# Designing a minibinder for an Aeromonas salmonicida nuclease domain

The target is a dsDNA nuclease domain-containing protein from Aeromonas salmonicida.

Target sequence: MESNDSGGVAAKHGFLFQDCVAAYHVTRMLRDKTIRSIRCEVTDDIDILSDGCIDFVQVKSTEKTRWNISDIANDSKGVNNKKIPCSSILHKSMQCESGAGLSRRYLIVTEDKVNKTLEYLTVSPTARVGKLGRQELIDDLNKRTKNYQTLSGVSVADWVDAATWKVFVVFN

Starting binder: MPALKVKAKVRKDKNGKDKYASEISLSSDFSISDAESIKEFVKLFELILFGRRSEEYKKKLKKIFLKFVNESLSE

This is the structural model for those sequences.
Amino acid sequence: MESNDSGGVAAKHGFLFQDCVAAYHVTRMLRDKTIRSIRCEVTDDIDILSDGCIDFVQVKSTEKTRWNISDIANDSKGVNNKKIPCSSILHKSMQCESGAGLSRRYLIVTEDKVNKTLEYLTVSPTARVGKLGRQELIDDLNKRTKNYQTLSGVSVADWVDAATWKVFVVFN
Amino acid sequence: MPALKVKAKVRKDKNGKDKYASEISLSSDFSISDAESIKEFVKLFELILFGRRSEEYKKKLKKIFLKFVNESLSE
């Protein structure tokens, strides 16, 4: 039987990118004493636990040239080529609810840039005062997800206000 | 009590395939003031997060990790 670290070229690239993102955040611990732990494959792809906060990190390595809003809002297809309800990147991110009592933040990390439909997310939440595009993004995501809300009450608006998109260039 | 703690756990996903969960934690009194602490940090990270990978994969990831460490320390 093949070992865990052998597989196709696409699968190995995805593992390498995610491991690089995790490694980067581990090295942040050297200078940022508020970061207490980095967890891999526990709740989200990577969880970053800090004083008072938890960041749920989805790492996406794909052959896309640019990410768009449908890429994060559309549900995945199962083995029968039928959509799996509430399986999109957005749904999975919103459903990360561990860390009671901590402020929850969401991070999407990709190799490739986003198009205009996602540009609002690339601005840090603390720098968004006066920036246009918030309500348009929320409205579009609500339309695509039929106003999805998690069982604990997290709305798309809550997610947008706590989410950041980072383009992370490791290779080259 | 060690300032740096690393845990690893193997889980099964719903298809029966191995899923590797890991955690790296630092105590609040952790310090990077000496070279031995940095070497220990790098070694523990390599052993826990990368131990399941082929040697070729680990060499590539180690080079990238050391680049991040050097960038972090030069800031």
């Amino acid at each position: 039987m093949e070992s865990n670290d052998s597989g196709g070229v696409a699968a190995k690239h995805g593992f390498l990118f995610q491991d690089c993102v995790a490694a980067y955040h581990v090295t942040r611990m050297l200078r940022d004493k508020t970061i207490r732990s980095i967890r891999c494959e526990v709740t989200d792809d990577i969880d970053i636990l800090s004083d008072g906060c938890i960041d749920f990190v989805q790492v996406k390595s794909t052959e896309k040239t640019r990410w768009n809003i449908s890429d994060i809002a559309n549900d995945s297809k199962g083995v029968n080529n039928k959509k799996i309800p509430c399986s999109s990147i957005l749904h999975k991110s919103m459903q990360c609810e561990s860390g009671a009592g901590l402020s929850r933040r969401y991070l999407i990390v990709t190799e490739d840039k986003v198009n205009k439909t996602l540009e609002y997310l690339t601005v840090s939440p603390t720098a968004r005062v006066g920036k246009l595009g918030r309500q348009e993004l929320i409205d579009d995501l609500n339309k695509r997800t039929k106003n999805y809300q998690t069982l604990s009450g997290v709305s798309v608006a809550d997610w947008v206000d706590a989410a950041t998109w980072k383009v992370f260039v490791v290779f080259n | 009590m060690p300032a740096l703690k690393v845990k690893a756990k193997v889980r099964k996903d719903k298809n029966g395939k191995d899923k590797y969960a890991s955690e790296i934690s630092l105590s609040s009194d952790f310090s990077i003031s000496d070279a031995e602490s940095i070497k220990e940090f790098v070694k523990l990270f390599e052993l826990i997060l990368f131990g399941r990978r082929s040697e070729e994969y680990k060499k590539k990831l180690k080079k990238i990790f050391l680049k991040f460490v050097n960038e972090s320390l030069s800031e």

All structures and binding effects described here are computed predictions, not experimental findings.

## The binder's strands

The first variant makes K19->V in the binder's second strand, where the lysine rests against target E41. The replacement is predicted to enhance binding and becomes the current lead. The valine makes no steady contact here, but binder R11 gains a hydrogen bond to the target E41 backbone, and binder S25 and F41 reach target S37 and T27. Valine favors strands, so it may help by settling this one.

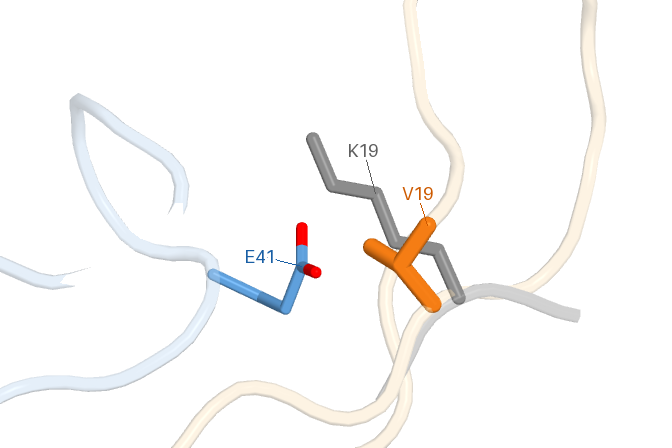
Binder K19->V near target E41, with the old side chain gray, the new one orange and target residues blue. Each close-up shows one of several predicted models, with close polar atoms joined by dashes; the text counts only contacts that most of the models share.

R11->W replaces the first-strand arginine that makes this new hydrogen bond. Predicted binding worsens sharply. The tryptophan finds no lasting contact, which suggests that the backbone of target E41 needs a long, flexible donor to reach it.

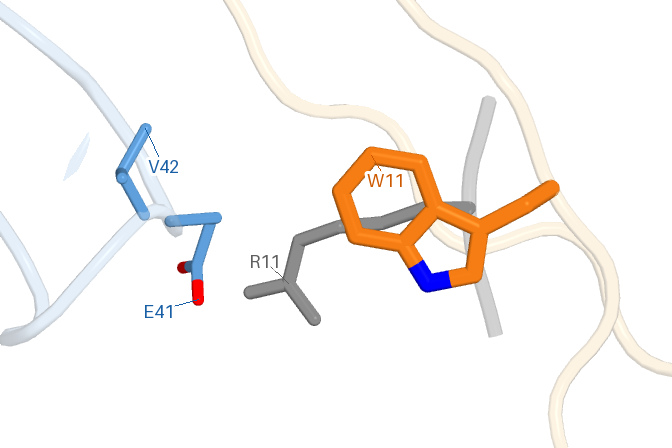
Binder R11->W beside target E41 and V42.

L26->H changes a second-strand leucine that leans on target M29. The computed strength of binding shrinks. Histidine keeps M29, adds contact with target R36 and hydrogen-bonds to the backbones of target I35 and R36. These gains do not explain the loss, though partly burying a polar ring may cost more than it returns.

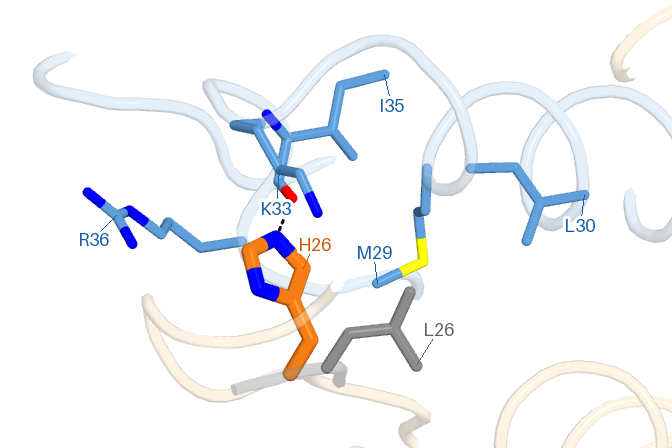
Binder L26->H among target M29, L30, K33, I35 and R36.

## Along the target's helix

F30->L and L61->F come together. Binder F30, in a loop, touches target L30, while binder L61, in the second helix, covers target L16, D19 and C20. The variant is expected to fall short of the current lead. The new leucine trades its packing for a backbone hydrogen bond to target K33, and the phenylalanine adds target A23. Lost packing in the loop or crowding at the helix could be responsible.

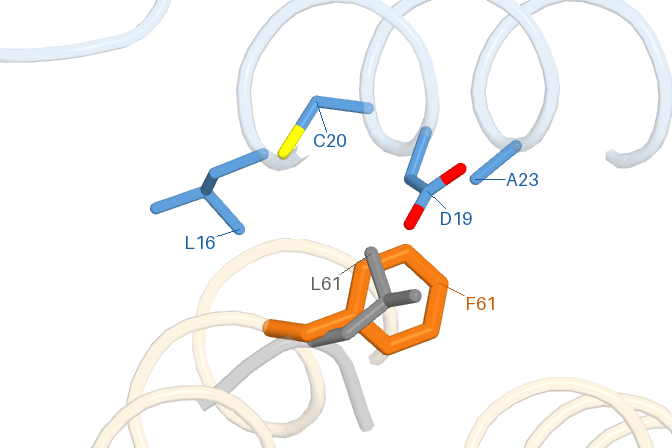
Binder L61->F with target L16, D19, C20 and A23.

L61->E alters the same helix position, alongside E75->R at the binder's C-terminus, which touches target R31. The pair diminishes predicted binding. The pose shifts, the glutamate retains only target L16, and the arginine has no stable partner. Each puts a charge near a like one, target D19 or R31, so either may contribute.

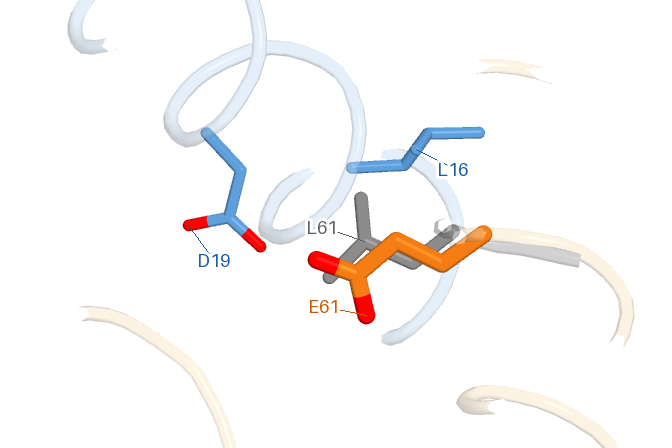
Binder L61->E near target L16 and D19, with the old binder laid onto the new pose.

F68->V replaces a second-helix ring that spans target A23, Y24, T27 and F168. Modelled binding worsens greatly. Valine reaches only Y24 and is probably too small to fill this broad, mostly nonpolar patch.

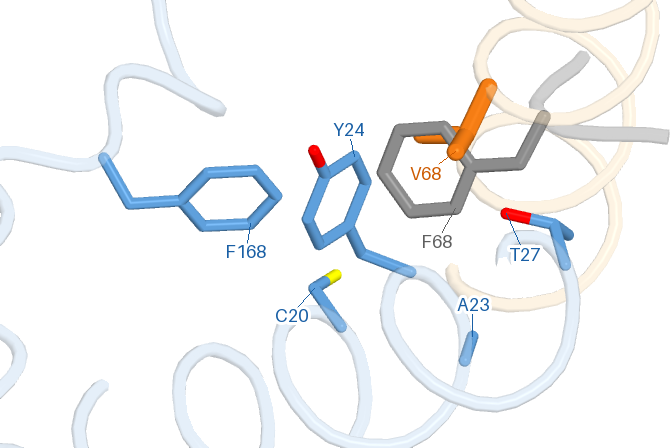
Binder F68->V with target C20, A23, Y24, T27 and F168.

## Where strand and helix contacts meet

Y20->G and I24->F both lie in the second strand. Binder Y20 only grazes target C40 and E41, while binder I24 touches target V26 and pairs its backbone with target I38. The predicted strength of binding persists at about the same level. Both positions keep their contacts, as might be expected where much of the grip comes from the backbone.

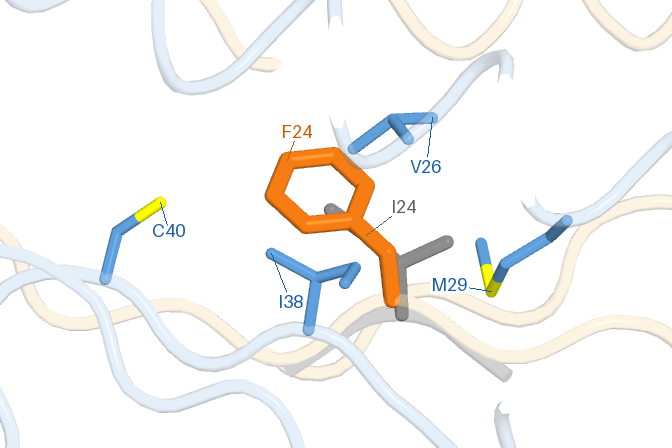
Binder I24->F among target V26, M29, I38 and C40.

S72->R sits late in the second helix, where the serine hydrogen-bonds to the target T27 backbone and, through its own backbone, to target R31. This variant is expected to surpass the current lead and takes its place. Arginine keeps the R31 bond and lies across target T27 and L30, while binder E75 gains a backbone hydrogen bond to R31. The long aliphatic stem likely covers surface that serine leaves open.

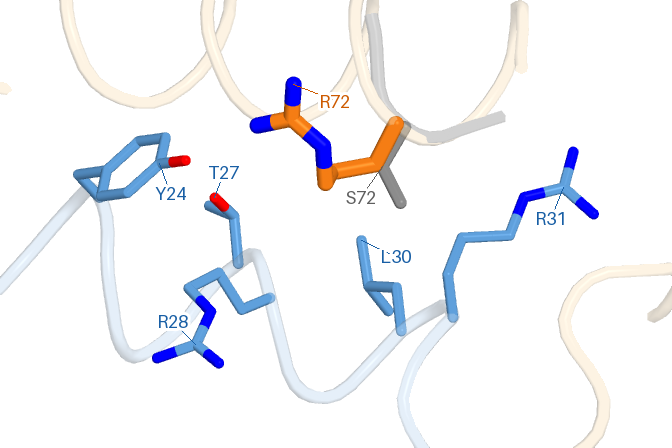
Binder S72->R with target Y24, T27, R28, L30 and R31.

K17->E changes a second-strand residue with no consistent target contact, and I24->M revisits the isoleucine against target V26. Together they enhance predicted binding, and both are carried forward. The glutamate stays clear of the target, while methionine keeps the earlier contacts and also nestles against target I38. A flexible nonpolar chain plausibly fits better here, but neither replacement is tested alone.

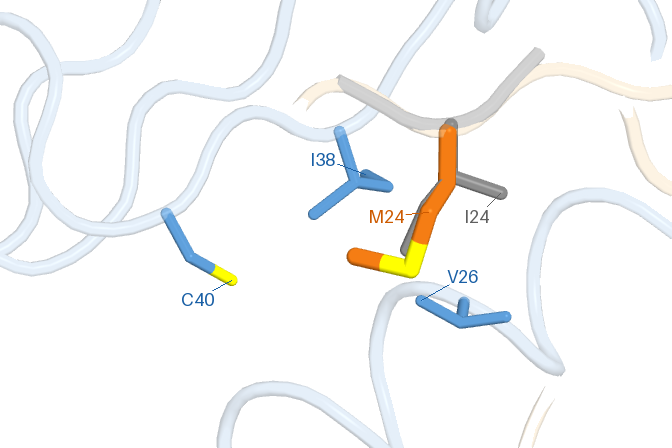
Binder I24->M with target V26, I38 and C40.

A21->Y enlarges a strand residue that brushes target C40, E41 and V42, and F30->I changes the loop contact with target L30. Computed binding worsens markedly. The isoleucine still meets L30 and the tyrosine leans on E41, but binder R11 loses its hydrogen bond to the E41 backbone. The tyrosine may displace it, although the loop replacement could share the blame.

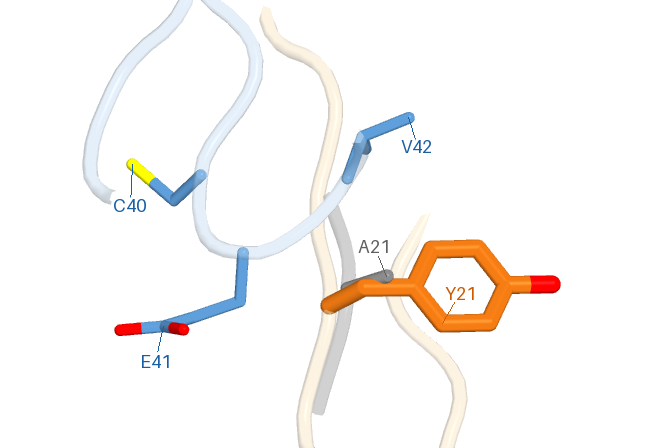
Binder A21->Y beside target C40, E41 and V42.

A21->G removes that lightly touching methyl group instead. Predicted binding strength is essentially unchanged. Binder K9 and R11 gain contacts with target V42, while binder V19 loses one it has picked up with target E41. The alanine side chain seems to contribute little.

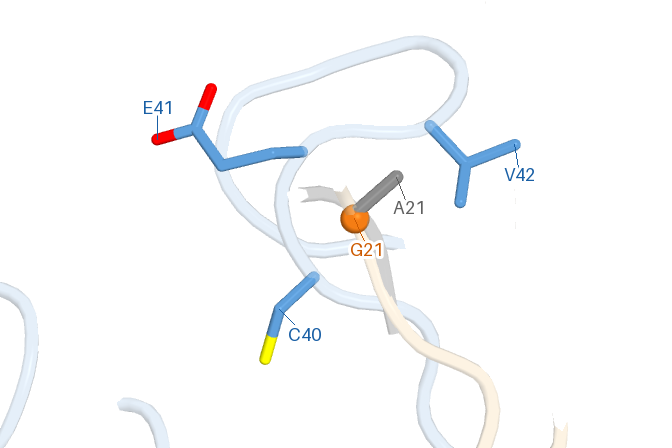
Binder A21->G beside target C40, E41 and V42.

F41->S and R72->P affect one residue in each binder helix. Both old side chains cover target T27 and L30; the phenylalanine also meets target V26, and the arginine hydrogen-bonds to T27 and target R31. The variant is expected to fall far short of the current lead. Serine loses hold of the target, and proline merely touches R31. The pair strips cover from a nonpolar patch, and proline may also distort the helix, but their effects cannot be separated.

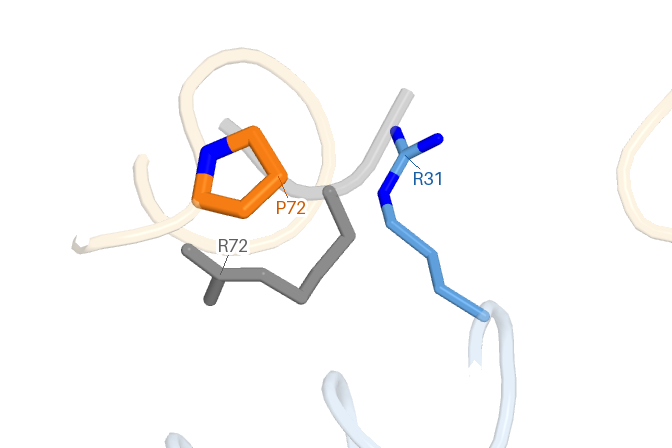
Binder R72->P near target R31, with the old binder laid onto the new pose.

## The rim of the interface

Y20->D returns to the tyrosine that skims target C40 and E41. Predicted binding is largely unaffected. Aspartate makes the same marginal contacts, and together with the earlier glycine this suggests a tolerant position.

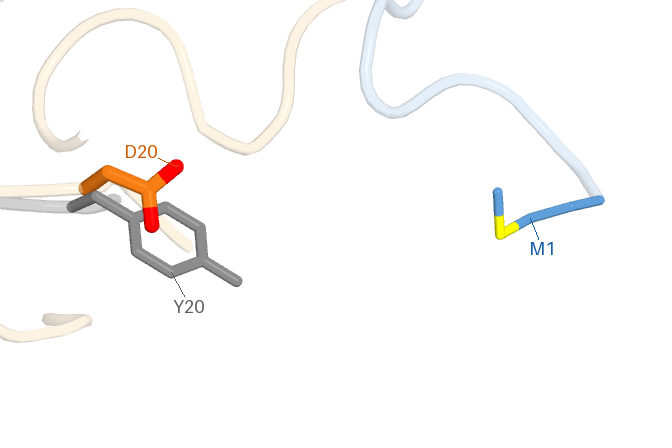
Binder Y20->D with target M1.

L26->Y again replaces the leucine against target M29. Modelled binding worsens. Tyrosine keeps M29, reaches target K33 and I35, and hydrogen-bonds to the backbones of target K33 and R36, while binder F45 and I64 lose target V26 and F171. As with histidine, more local contacts bring no benefit, perhaps because a rigid, polar ring fits less well than leucine.

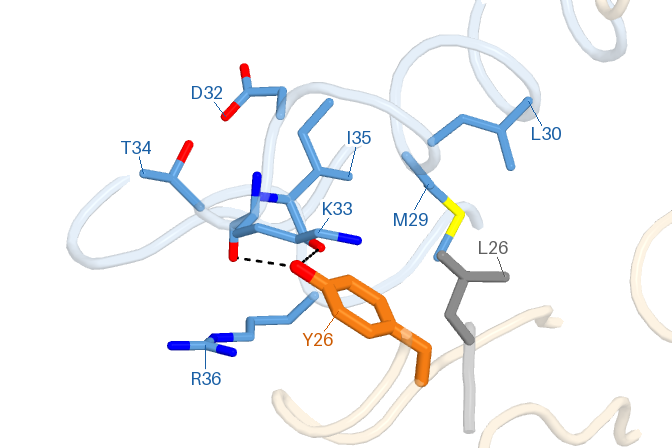
Binder L26->Y with target M29, L30 and D32 through R36.

## The binder's helices and the loop between them

F68->R replaces the ring over target A23, Y24, T27 and F168 with a charged chain. The predicted strength of binding shrinks. Arginine makes only glancing contact with target T27 and F171. Like valine, it leaves the patch poorly covered, so the site appears to need nonpolar bulk.

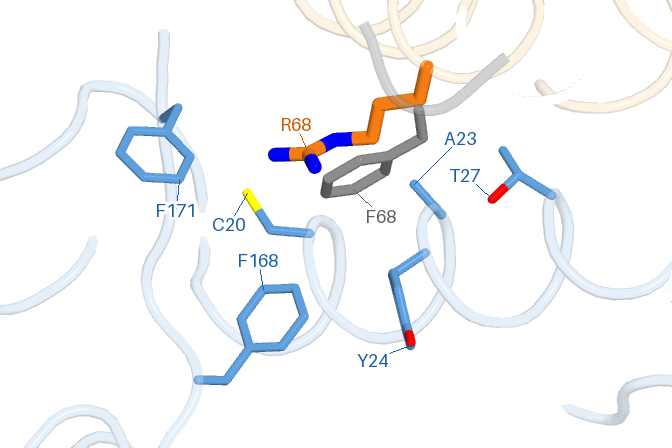
Binder F68->R with target C20, A23, Y24, T27, F168 and F171.

F45->L changes a first-helix residue lying against target A23 and V26, and S54->D changes a loop serine that just brushes target D5. The variant is expected to outdo the current lead, and both replacements are kept. Leucine has no steady target contact, but binder L44 now meets V26 and binder I48 meets target D19 and A23, while binder F68 loses target F168. The aspartate forms a salt bridge with target K12. That charge pair, the repacked helix or both may account for the gain.

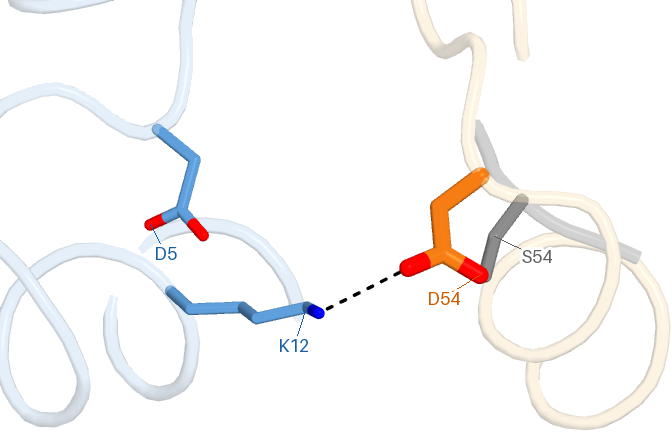
Binder S54->D near target D5 and K12.

## What the target wants

The best design carries K17->E, K19->V, I24->M, F45->L, S54->D and S72->R. It is predicted to bind far better than the starting binder, with a confidently modelled interface.

Final binder: MPALKVKAKVRKDKNGEDVYASEMSLSSDFSISDAESIKEFVKLLELILFGRRDEEYKKKLKKIFLKFVNERLSE

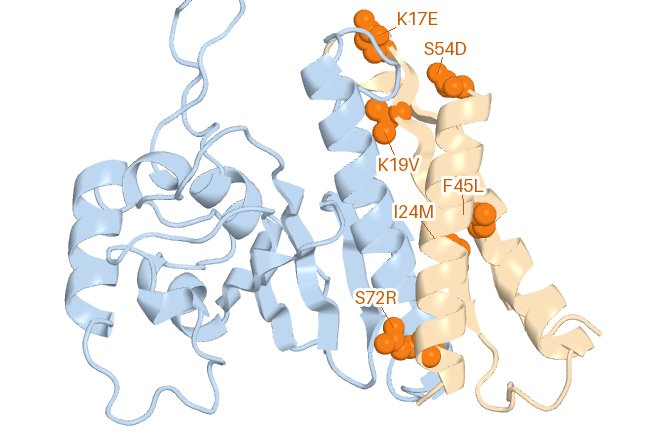
The final complex, with the target pale blue, the binder pale orange and side chains that differ from the start as orange spheres.

The predictions favor a binder strand paired with the target's, through backbone hydrogen bonds from binder S22 and M24 to target C40 and I38. On the binder, they favor valine at 19, arginine at 11 to reach the target E41 backbone, a nonpolar chain such as methionine at 24, and leucine at 26. Position 20 is tolerant, and 21 is safest kept small.

Along the target helix, they favor nonpolar cover from L16 to L30. Binder F68 has the clearest support, joined in the model by F41, L44, I48, L61, I64 and F65, with the stem of R72 extending the cover. Binder Y57 hydrogen-bonds to target D19 and the backbones of F15 and L16, and binder R52 and D54 pair with target D19 and K12.

The predictions disfavor tryptophan at binder position 11, polar rings at 26, and small or charged residues at 68. Replacing binder F30, F41, L61 or E75, or placing tyrosine at 21 or proline at 72, also calls for caution, though that evidence comes only from paired replacements.